The nanobody covered a mostly helical patch of Ac120, a protein from an unclassified Alphabaculovirus. This surface mixed aromatic and aliphatic side chains with polar ones and extended into an adjoining loop. The structures and binding effects described here are presumably sensible estimates, but all were computed and none was measured.

Target sequence, possibly one domain of the protein: MNRSVERKEAVYLAQTFEAIGYISRAIECYTMAINFSSDANHNDIEMYKQKILDLRAKKMGESKKQQRNLNSFVLIR

Starting nanobody: QVQLVESGGGLVQAGGSLRLSCAASGFIPNPLSEGWYRQAPGKEREFVAAIILSLREAYYADSVKGRFTISRDNAKNTVYLQMNSLKPEDTAVYYCAVLAPGPGGSFSVYYYWGQGTQVTVSS

A model of the two together, with the target as the first chain:
Amino acid sequence: MNRSVERKEAVYLAQTFEAIGYISRAIECYTMAINFSSDANHNDIEMYKQKILDLRAKKMGESKKQQRNLNSFVLIR
Amino acid sequence: QVQLVESGGGLVQAGGSLRLSCAASGFIPNPLSEGWYRQAPGKEREFVAAIILSLREAYYADSVKGRFTISRDNAKNTVYLQMNSLKPEDTAVYYCAVLAPGPGGSFSVYYYWGQGTQVTVSS
């Protein structure tokens, strides 16, 4: 069964969510792109996986930034 | 060839409202999102609101949720930003933006930008 249309739409949605800063939604959409992929799409799947890793790292960086801000507030007491 | 023209900016008292419009001329193939960004003096341009066209859903920055509403008139090819309960920190140049696929297919995206309209909120 050809799922290439669904895969392409998921990738565009992922890129759109990434561009507007909705990182968790972007990760979900790249995951959907993987789910719509087959073994013939191996190189694309590896690219989607790398995008998810990069976005998770970016999200963890935002969480550490929020943690530092909270710690700075407490230290100012 | 493609031109995005913002209008509706101006000076308003805190707590007031403004409605921005963005009219598009020319053709943007396969647009992915239409929305608004803003840039205050000395700050980086930041996301405000967008409609993701394939989903017909609106998305907002946390700082404007509940106060701003984005909408689209398909017949006029115009995007609106209704800004209510305005605060001095909303003061910025507001840019209309359209995100579309870039050269090289489905893995790149490109922004079309308007020239911007000034919004000033006085206390």
């Amino acid at each position: 069964m050809n799922r290439s249309v669904e895969r392409k739409e998921a990738v565009y949605l992922a890129q759109t969510f990434e561009a507007i800063g909705y990182i968790s939604r972007a990760i979900e959409c790249y995951t959907m792109a993987i789910n719509f992929s087959s073994d013939a799409n191996h190189n694309d799947i590896e690219m989607y996986k790398q995008k998810i890793l990069d976005l998770r790292a970016k999200k963890m960086g935002e969480s550490k930034k929020q943690q530092r801000n909270l710690n700075s507030f407490v230290l100012i007491r | 060839q493609v031109q995005l023209v913002e209008s509706g900016g101006g000076l308003v008292q805190a707590g007031g409202s403004l409605r921005l419009s963005c009219a598009a001329s020319g053709f943007i193939p396969n647009p992915l999102s239409e929305g608004w960004y803003r840039q205050a003096p000395g700050k980086e341009r930041e996301f405000v609101a967008a409609i993701i066209l394939s989903l017909r859903e609106a998305y907002y920055a946390d700082s404007v949720k509940g106060r701003f509403t984005i909408s689209r008139d398909n017949a006029k090819n115009t995007v609106y930003l209704q800004m209510n309960s305005l605060k001095p920190e909303d003061t910025a140049v507001y840019y209309c933006a359209v995100l579309a696929p870039g050269p090289g297919g489905s893995f790149s995206v490109y922004y079309y930008w308007g020239q911007g309209t000034q919004v000033t909120v006085s206390s």

Residues are numbered sequentially along each chain, not by an antibody scheme. In the starting model, L32 in the binder's CDR1 rested on the target's Y12. In CDR2, I52, L55 and Y59 gathered around the target's F17, and between them also reached L13, T16, I20 and Y22. Framework residue F47 met the target's I20, and Y60 formed a backbone hydrogen bond to its Y22. CDR3 lay mainly along the target's V11, Y12, Q15 and T16.

## Trial 1: L32N/Y59K/S108A

The variant L32N/Y59K/S108A was expected to be a much weaker binder than the starting design and was dropped. L32 had lain against the target's Y12, and Y59 against F17, I20 and Y22, while S108 only grazed Q15. The model could not place the variant reliably. Putting an amide and a charge against largely hydrophobic surfaces was a plausible cause, although the three effects could not be separated.

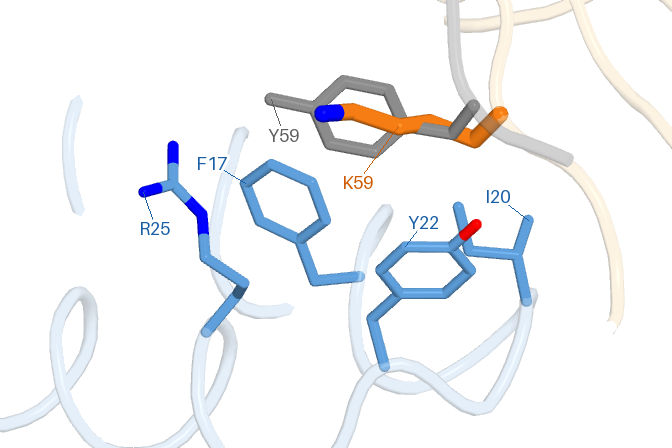
Y59K is shown beside the target's F17, I20, Y22 and R25, with the old side chain in gray, the new one in orange and target residues in blue. Throughout, dashed lines are the polar contacts of just the one model drawn; the text counts only contacts that most of the models share.

## Trial 2: P101R/S108T/V109I

Three CDR3 changes, P101R/S108T/V109I, were predicted to improve binding and gave the best design so far. R101 kept proline's contact with the target's Y12, and I109 kept valine's with Q15, whereas T108 made no consistent contact. Elsewhere in the binder, F107 gained contact with Y12 and L99 lost its packing against T16. Arginine can lie along an aromatic ring and isoleucine offers more surface than valine, but neither could be credited alone.

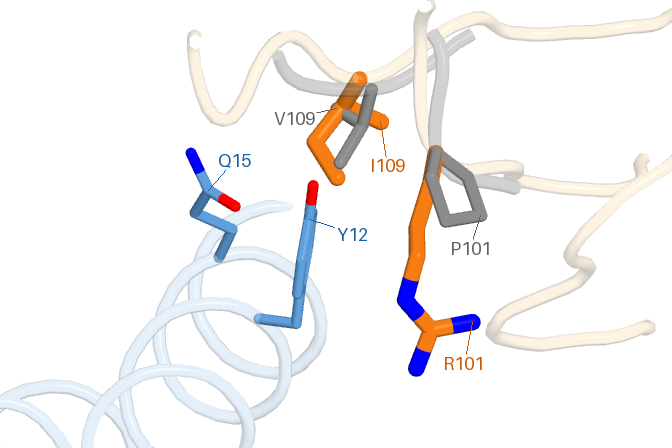
V109I and P101R are shown with the target's Y12 and Q15.

## Trial 3: L32V/L55Y

With L32V/L55Y, the nanobody was far less likely to bind, by the model, and the pair was discarded. The leucines had covered the target's Y12 (from position 32) and L13 and F17 (from position 55). No dependable binding arrangement emerged. Valine may have been too short or tyrosine too bulky for these sites.

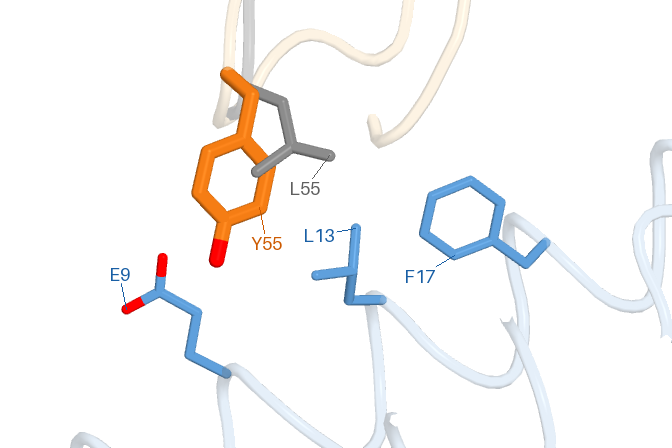
L55Y is shown near the target's E9, L13 and F17, with the variant overlaid on the earlier pose.

## Trial 4: S33R

The single CDR1 change S33R was predicted to be very harmful and was not kept. Serine had only brushed the target's T16, and with arginine the complex could no longer be modelled with confidence. A long, charged side chain probably lacked room or a suitable partner there.

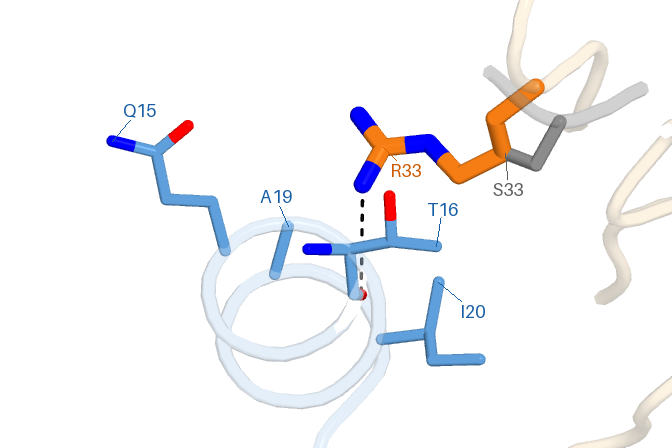
S33R is shown with the target's Q15, T16, A19 and I20.

## Trial 5: S33L

S33L produced a better predicted binder, which became the best design so far. Leucine turned serine's marginal contact with the target's T16 into close packing. Threonine has a methyl group that a nonpolar side chain can rest against. Together with the arginine result, this suggested room for a moderately sized hydrophobic residue, rather than a benefit from size alone.

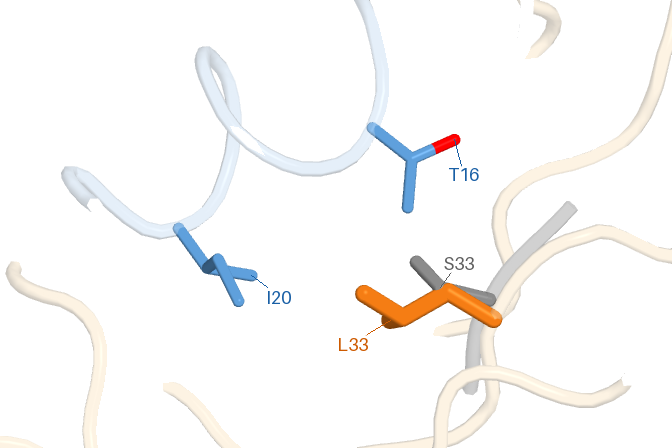
S33L is shown with the target's T16 and I20.

## Trial 6: S54Y

In CDR2, S54Y was predicted to impair binding, so serine was retained. The serine had sat at the edge of the target's L13, whereas tyrosine lay against E9. The added contact did not explain the decline, though a ring covering a charged carboxylate may be a poor match.

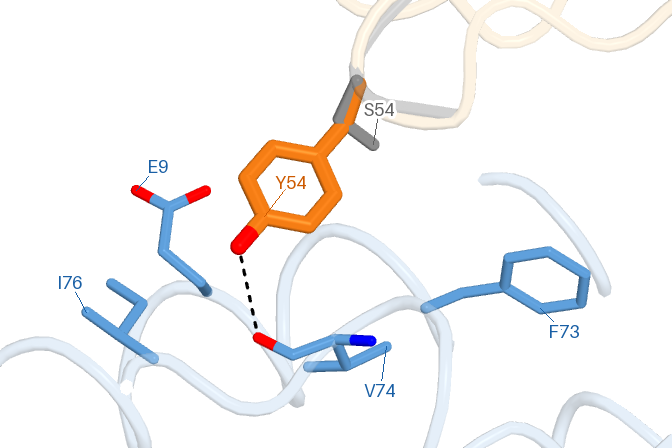
S54Y is shown with the target's E9, F73, V74 and I76, with the old binder overlaid on the new pose.

## Trial 7: F107G

F107G was predicted to be roughly neutral and was not adopted. By this stage, the CDR3 phenylalanine contacted the target's K8, V11 and Y12 and made a backbone hydrogen bond to Q15. Glycine gave up the packing but kept the hydrogen bond. The ring therefore appeared to add little net benefit.

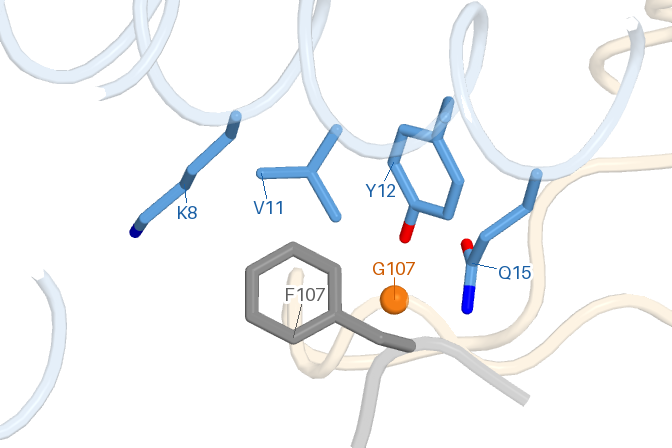
F107G is shown with the target's K8, V11, Y12 and Q15.

## Trial 8: L32W/G102V

The pair L32W/G102V made a far poorer predicted binder and was set aside. The nanobody took up a different position. W32 met the target's F17 and I20 instead of Y12, and V102 met I76, whereas glycine had skimmed Y12. Both changes added bulk near Y12, which may have made the original fit untenable.

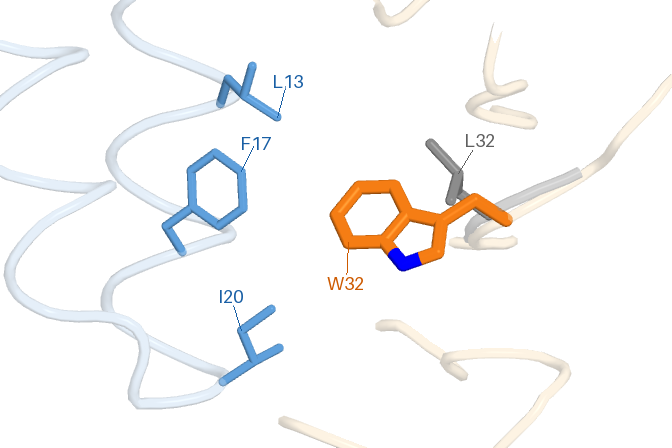
L32W is shown with the target's L13, F17 and I20, with the old binder overlaid on the new pose.

## Trial 9: S54A/I109P

S54A/I109P was expected to be a weaker binder and was not carried forward. Alanine lost serine's faint contact with the target's L13. I109, which now reached both Y12 and Q15 on the target, gave way to a proline that reached only Q15. The binder's L99 regained contact with T16. Reduced coverage of Y12 or a stiffer CDR3 backbone may have contributed, as may the lost serine hydroxyl.

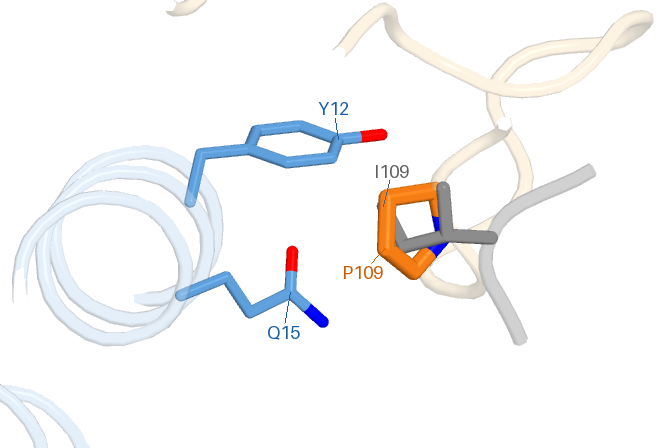
I109P is shown with the target's Y12 and Q15.

## Trial 10: L32M/S54G

The model rated L32M/S54G as less likely to bind, and neither change was kept. Methionine preserved leucine's contact with the target's Y12 and extended to L13, while G54 had no persistent contact. The contacts did not account for the outcome. Both replacements add flexibility, which might have left the loops less well ordered.

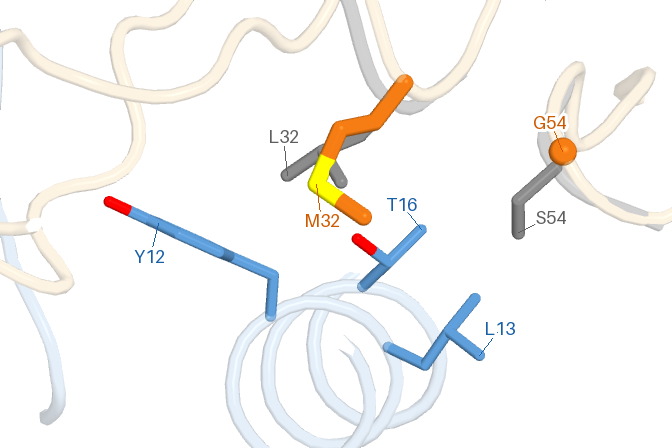
L32M and S54G are shown with the target's Y12, L13 and T16, with the old binder overlaid on the new pose.

## Trial 11: L32K/I52L/Y59N

L32K/I52L/Y59N was predicted to impair binding severely and was rejected. The original residues had covered the target's Y12 (L32), T16 and F17 (I52), and F17, I20 and Y22 (Y59). The variant's placement was too uncertain to assign contacts. Lysine and asparagine probably suited these surfaces poorly, and the subtler I52L could not be judged in their presence.

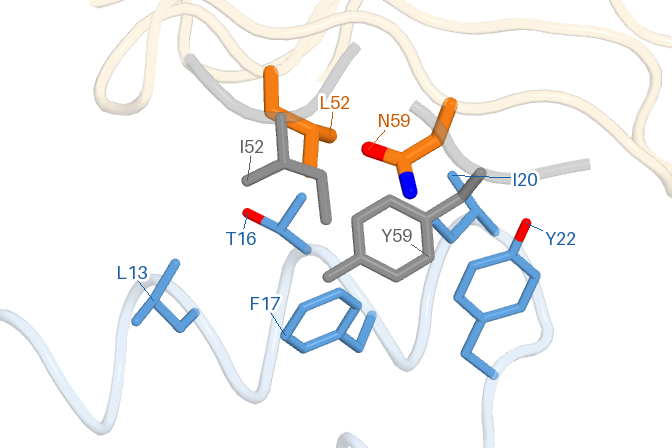
I52L and Y59N are shown with the target's L13, T16, F17, I20 and Y22.

## Trial 12: Y59P

On its own, Y59P gave a much poorer predicted binder, so tyrosine stayed. Its ring had spanned the target's F17, I20 and Y22, and the proline variant had no trustworthy docked structure. Proline removes that broad surface and could also distort the backbone beside the binder's Y60, which hydrogen-bonded to Y22. Either effect might have been enough.

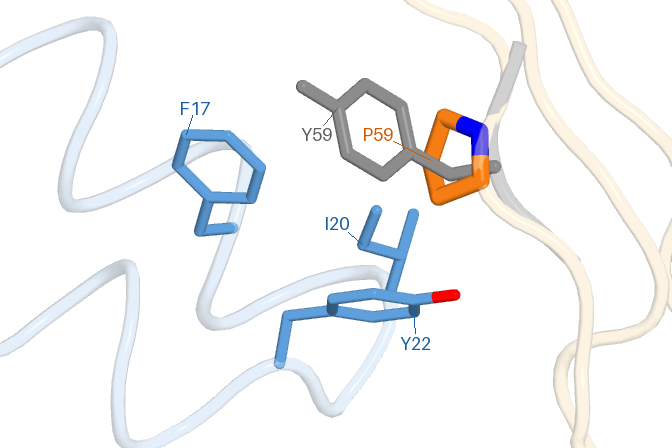
Y59P is shown with the target's F17, I20 and Y22, with the variant overlaid on the earlier pose.

## Trial 13: S54G/L55G/L99R

Together, S54G/L55G/L99R were predicted to be highly harmful and were discarded. L55 had rested on the target's L13 and F17, while S54 and L99 made only glancing contact with L13 and A19, respectively. The model did not settle on a complex. Possible causes were the lost leucine packing, a CDR2 loosened by adjacent glycines, and a charge introduced near A19.

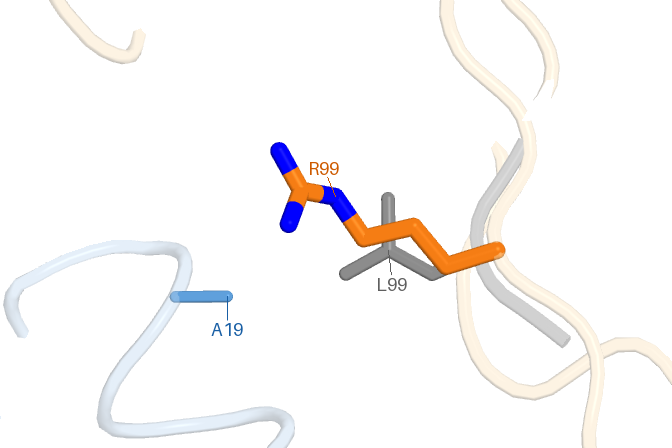
L99R is shown beside the target's A19, with the variant overlaid on the earlier pose.

## Trial 14: L55F/Y59W/I109L

A much weaker binder was expected from L55F/Y59W/I109L, and the best design so far was unchanged. L55 and Y59 had shared the target's F17, and I109 had lain against Y12 and Q15. All three replacements were hydrophobic, yet no reliable pose was found. Two enlarged side chains may have crowded F17, which would imply that shape mattered as well as chemistry.

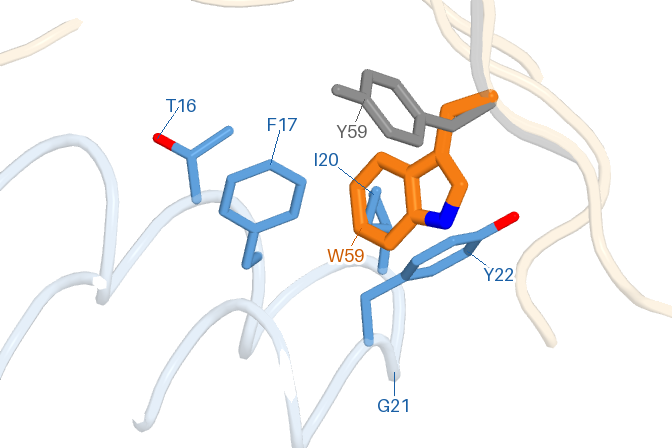
Y59W is shown with the target's T16, F17, I20, G21 and Y22, with the variant overlaid on the earlier pose.

## Trial 15: F107T/T108S

F107T/T108S was predicted to be helpful and became the best design so far. Threonine kept phenylalanine's contacts with the target's K8, V11 and Y12, along with the backbone hydrogen bond to Q15. Position 108, restored to serine, still only grazed Y12. The binder's G105 gained a backbone hydrogen bond to K8. A compact residue at 107 may have let CDR3 settle more closely while retaining packing that glycine had lost, but S108 could also have contributed.

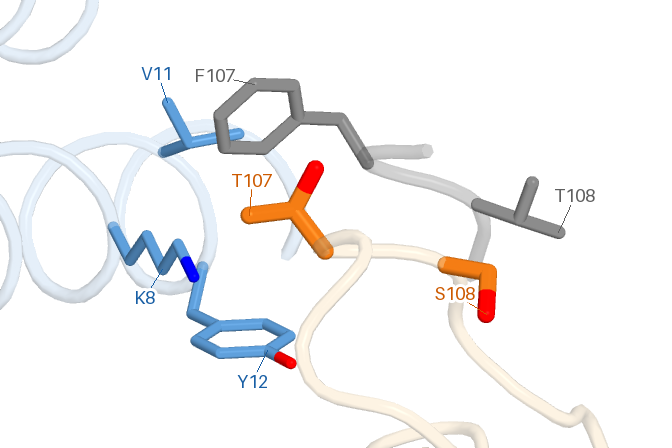
F107T and T108S are shown with the target's K8, V11 and Y12, with the old binder overlaid on the new pose.

## Trial 16: G105D/I109L

G105D/I109L left the nanobody less likely to bind, by the model, and was not adopted. D105 retained the backbone hydrogen bond to the target's K8, and L109 still lay against Y12 and Q15. These unchanged contacts offered no explanation. The loop may have depended on glycine's conformational freedom or on isoleucine's branching.

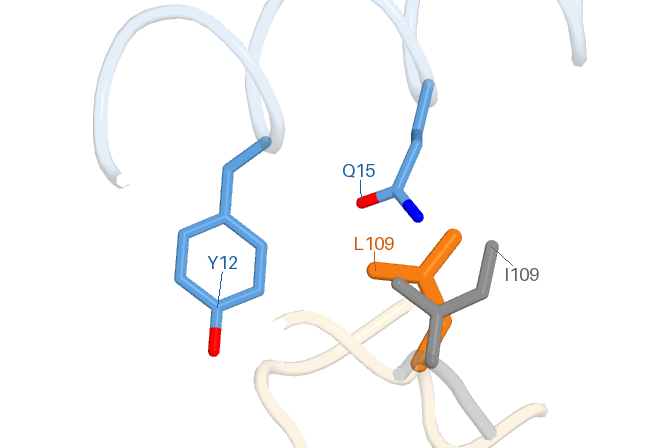
I109L is shown with the target's Y12 and Q15.

## Trial 17: L32S/Y59I/G105Q

L32S/Y59I/G105Q was predicted to impair binding greatly and was dropped. L32 had covered the target's Y12, Y59 had spanned F17, I20 and Y22, and G105 had hydrogen-bonded to K8. The variant could not be positioned with any certainty. Smaller side chains at 32 and 59 probably covered less of the target, though the loss of glycine may also have mattered.

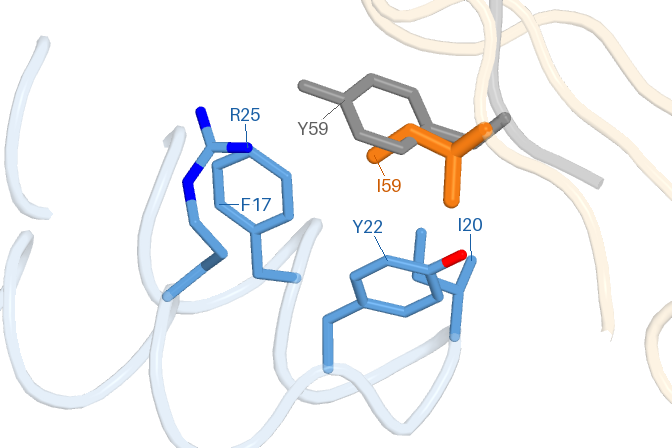
Y59I is shown with the target's F17, I20, Y22 and R25.

## The final design

The best design overall came from trial 15 and differed from the start by S33L/P101R/F107T/V109I. It was a far better predicted binder than the starting nanobody, and its interface was modelled with confidence. In this model, R101 also formed a salt bridge with the target's E9, and framework residue Y37 hydrogen-bonded to the backbone of the target's A19.

Final sequence: QVQLVESGGGLVQAGGSLRLSCAASGFIPNPLLEGWYRQAPGKEREFVAAIILSLREAYYADSVKGRFTISRDNAKNTVYLQMNSLKPEDTAVYYCAVLARGPGGSTSIYYYWGQGTQVTVSS

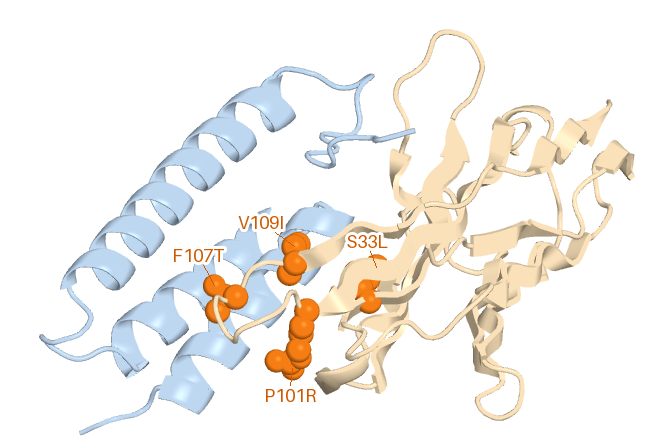
The whole final complex is shown with the target in pale blue, the binder in pale orange and side chains that differ from the start as orange spheres.

## What the predictions favor

The predictions favored close hydrophobic coverage of the target's L13, T16, F17, I20 and Y22. The binder supplied it with aliphatic L33, I52 and L55 and aromatic F47 and Y59, supported by hydrogen bonds from Y37 and Y60. At the other end of the patch, the favored design met the target's Y12 with L32, R101 and I109, paired R101 with E9, and used compact G105 and T107 for backbone hydrogen bonds to K8 and Q15. An aromatic ring at 107 appeared unnecessary.

The clearest single changes to avoid were arginine at 33, proline at 59 and, less severely, tyrosine at 54. Every variant that replaced L32, S54, L55 or Y59 was a poorer predicted binder, although most carried several changes, so the evidence for each position was largely indirect. Overall, the model favored preserving the fit around the target's Y12 and F17 and filling the space beside T16 with leucine, without adding charge or large rings over the hydrophobic center of the patch.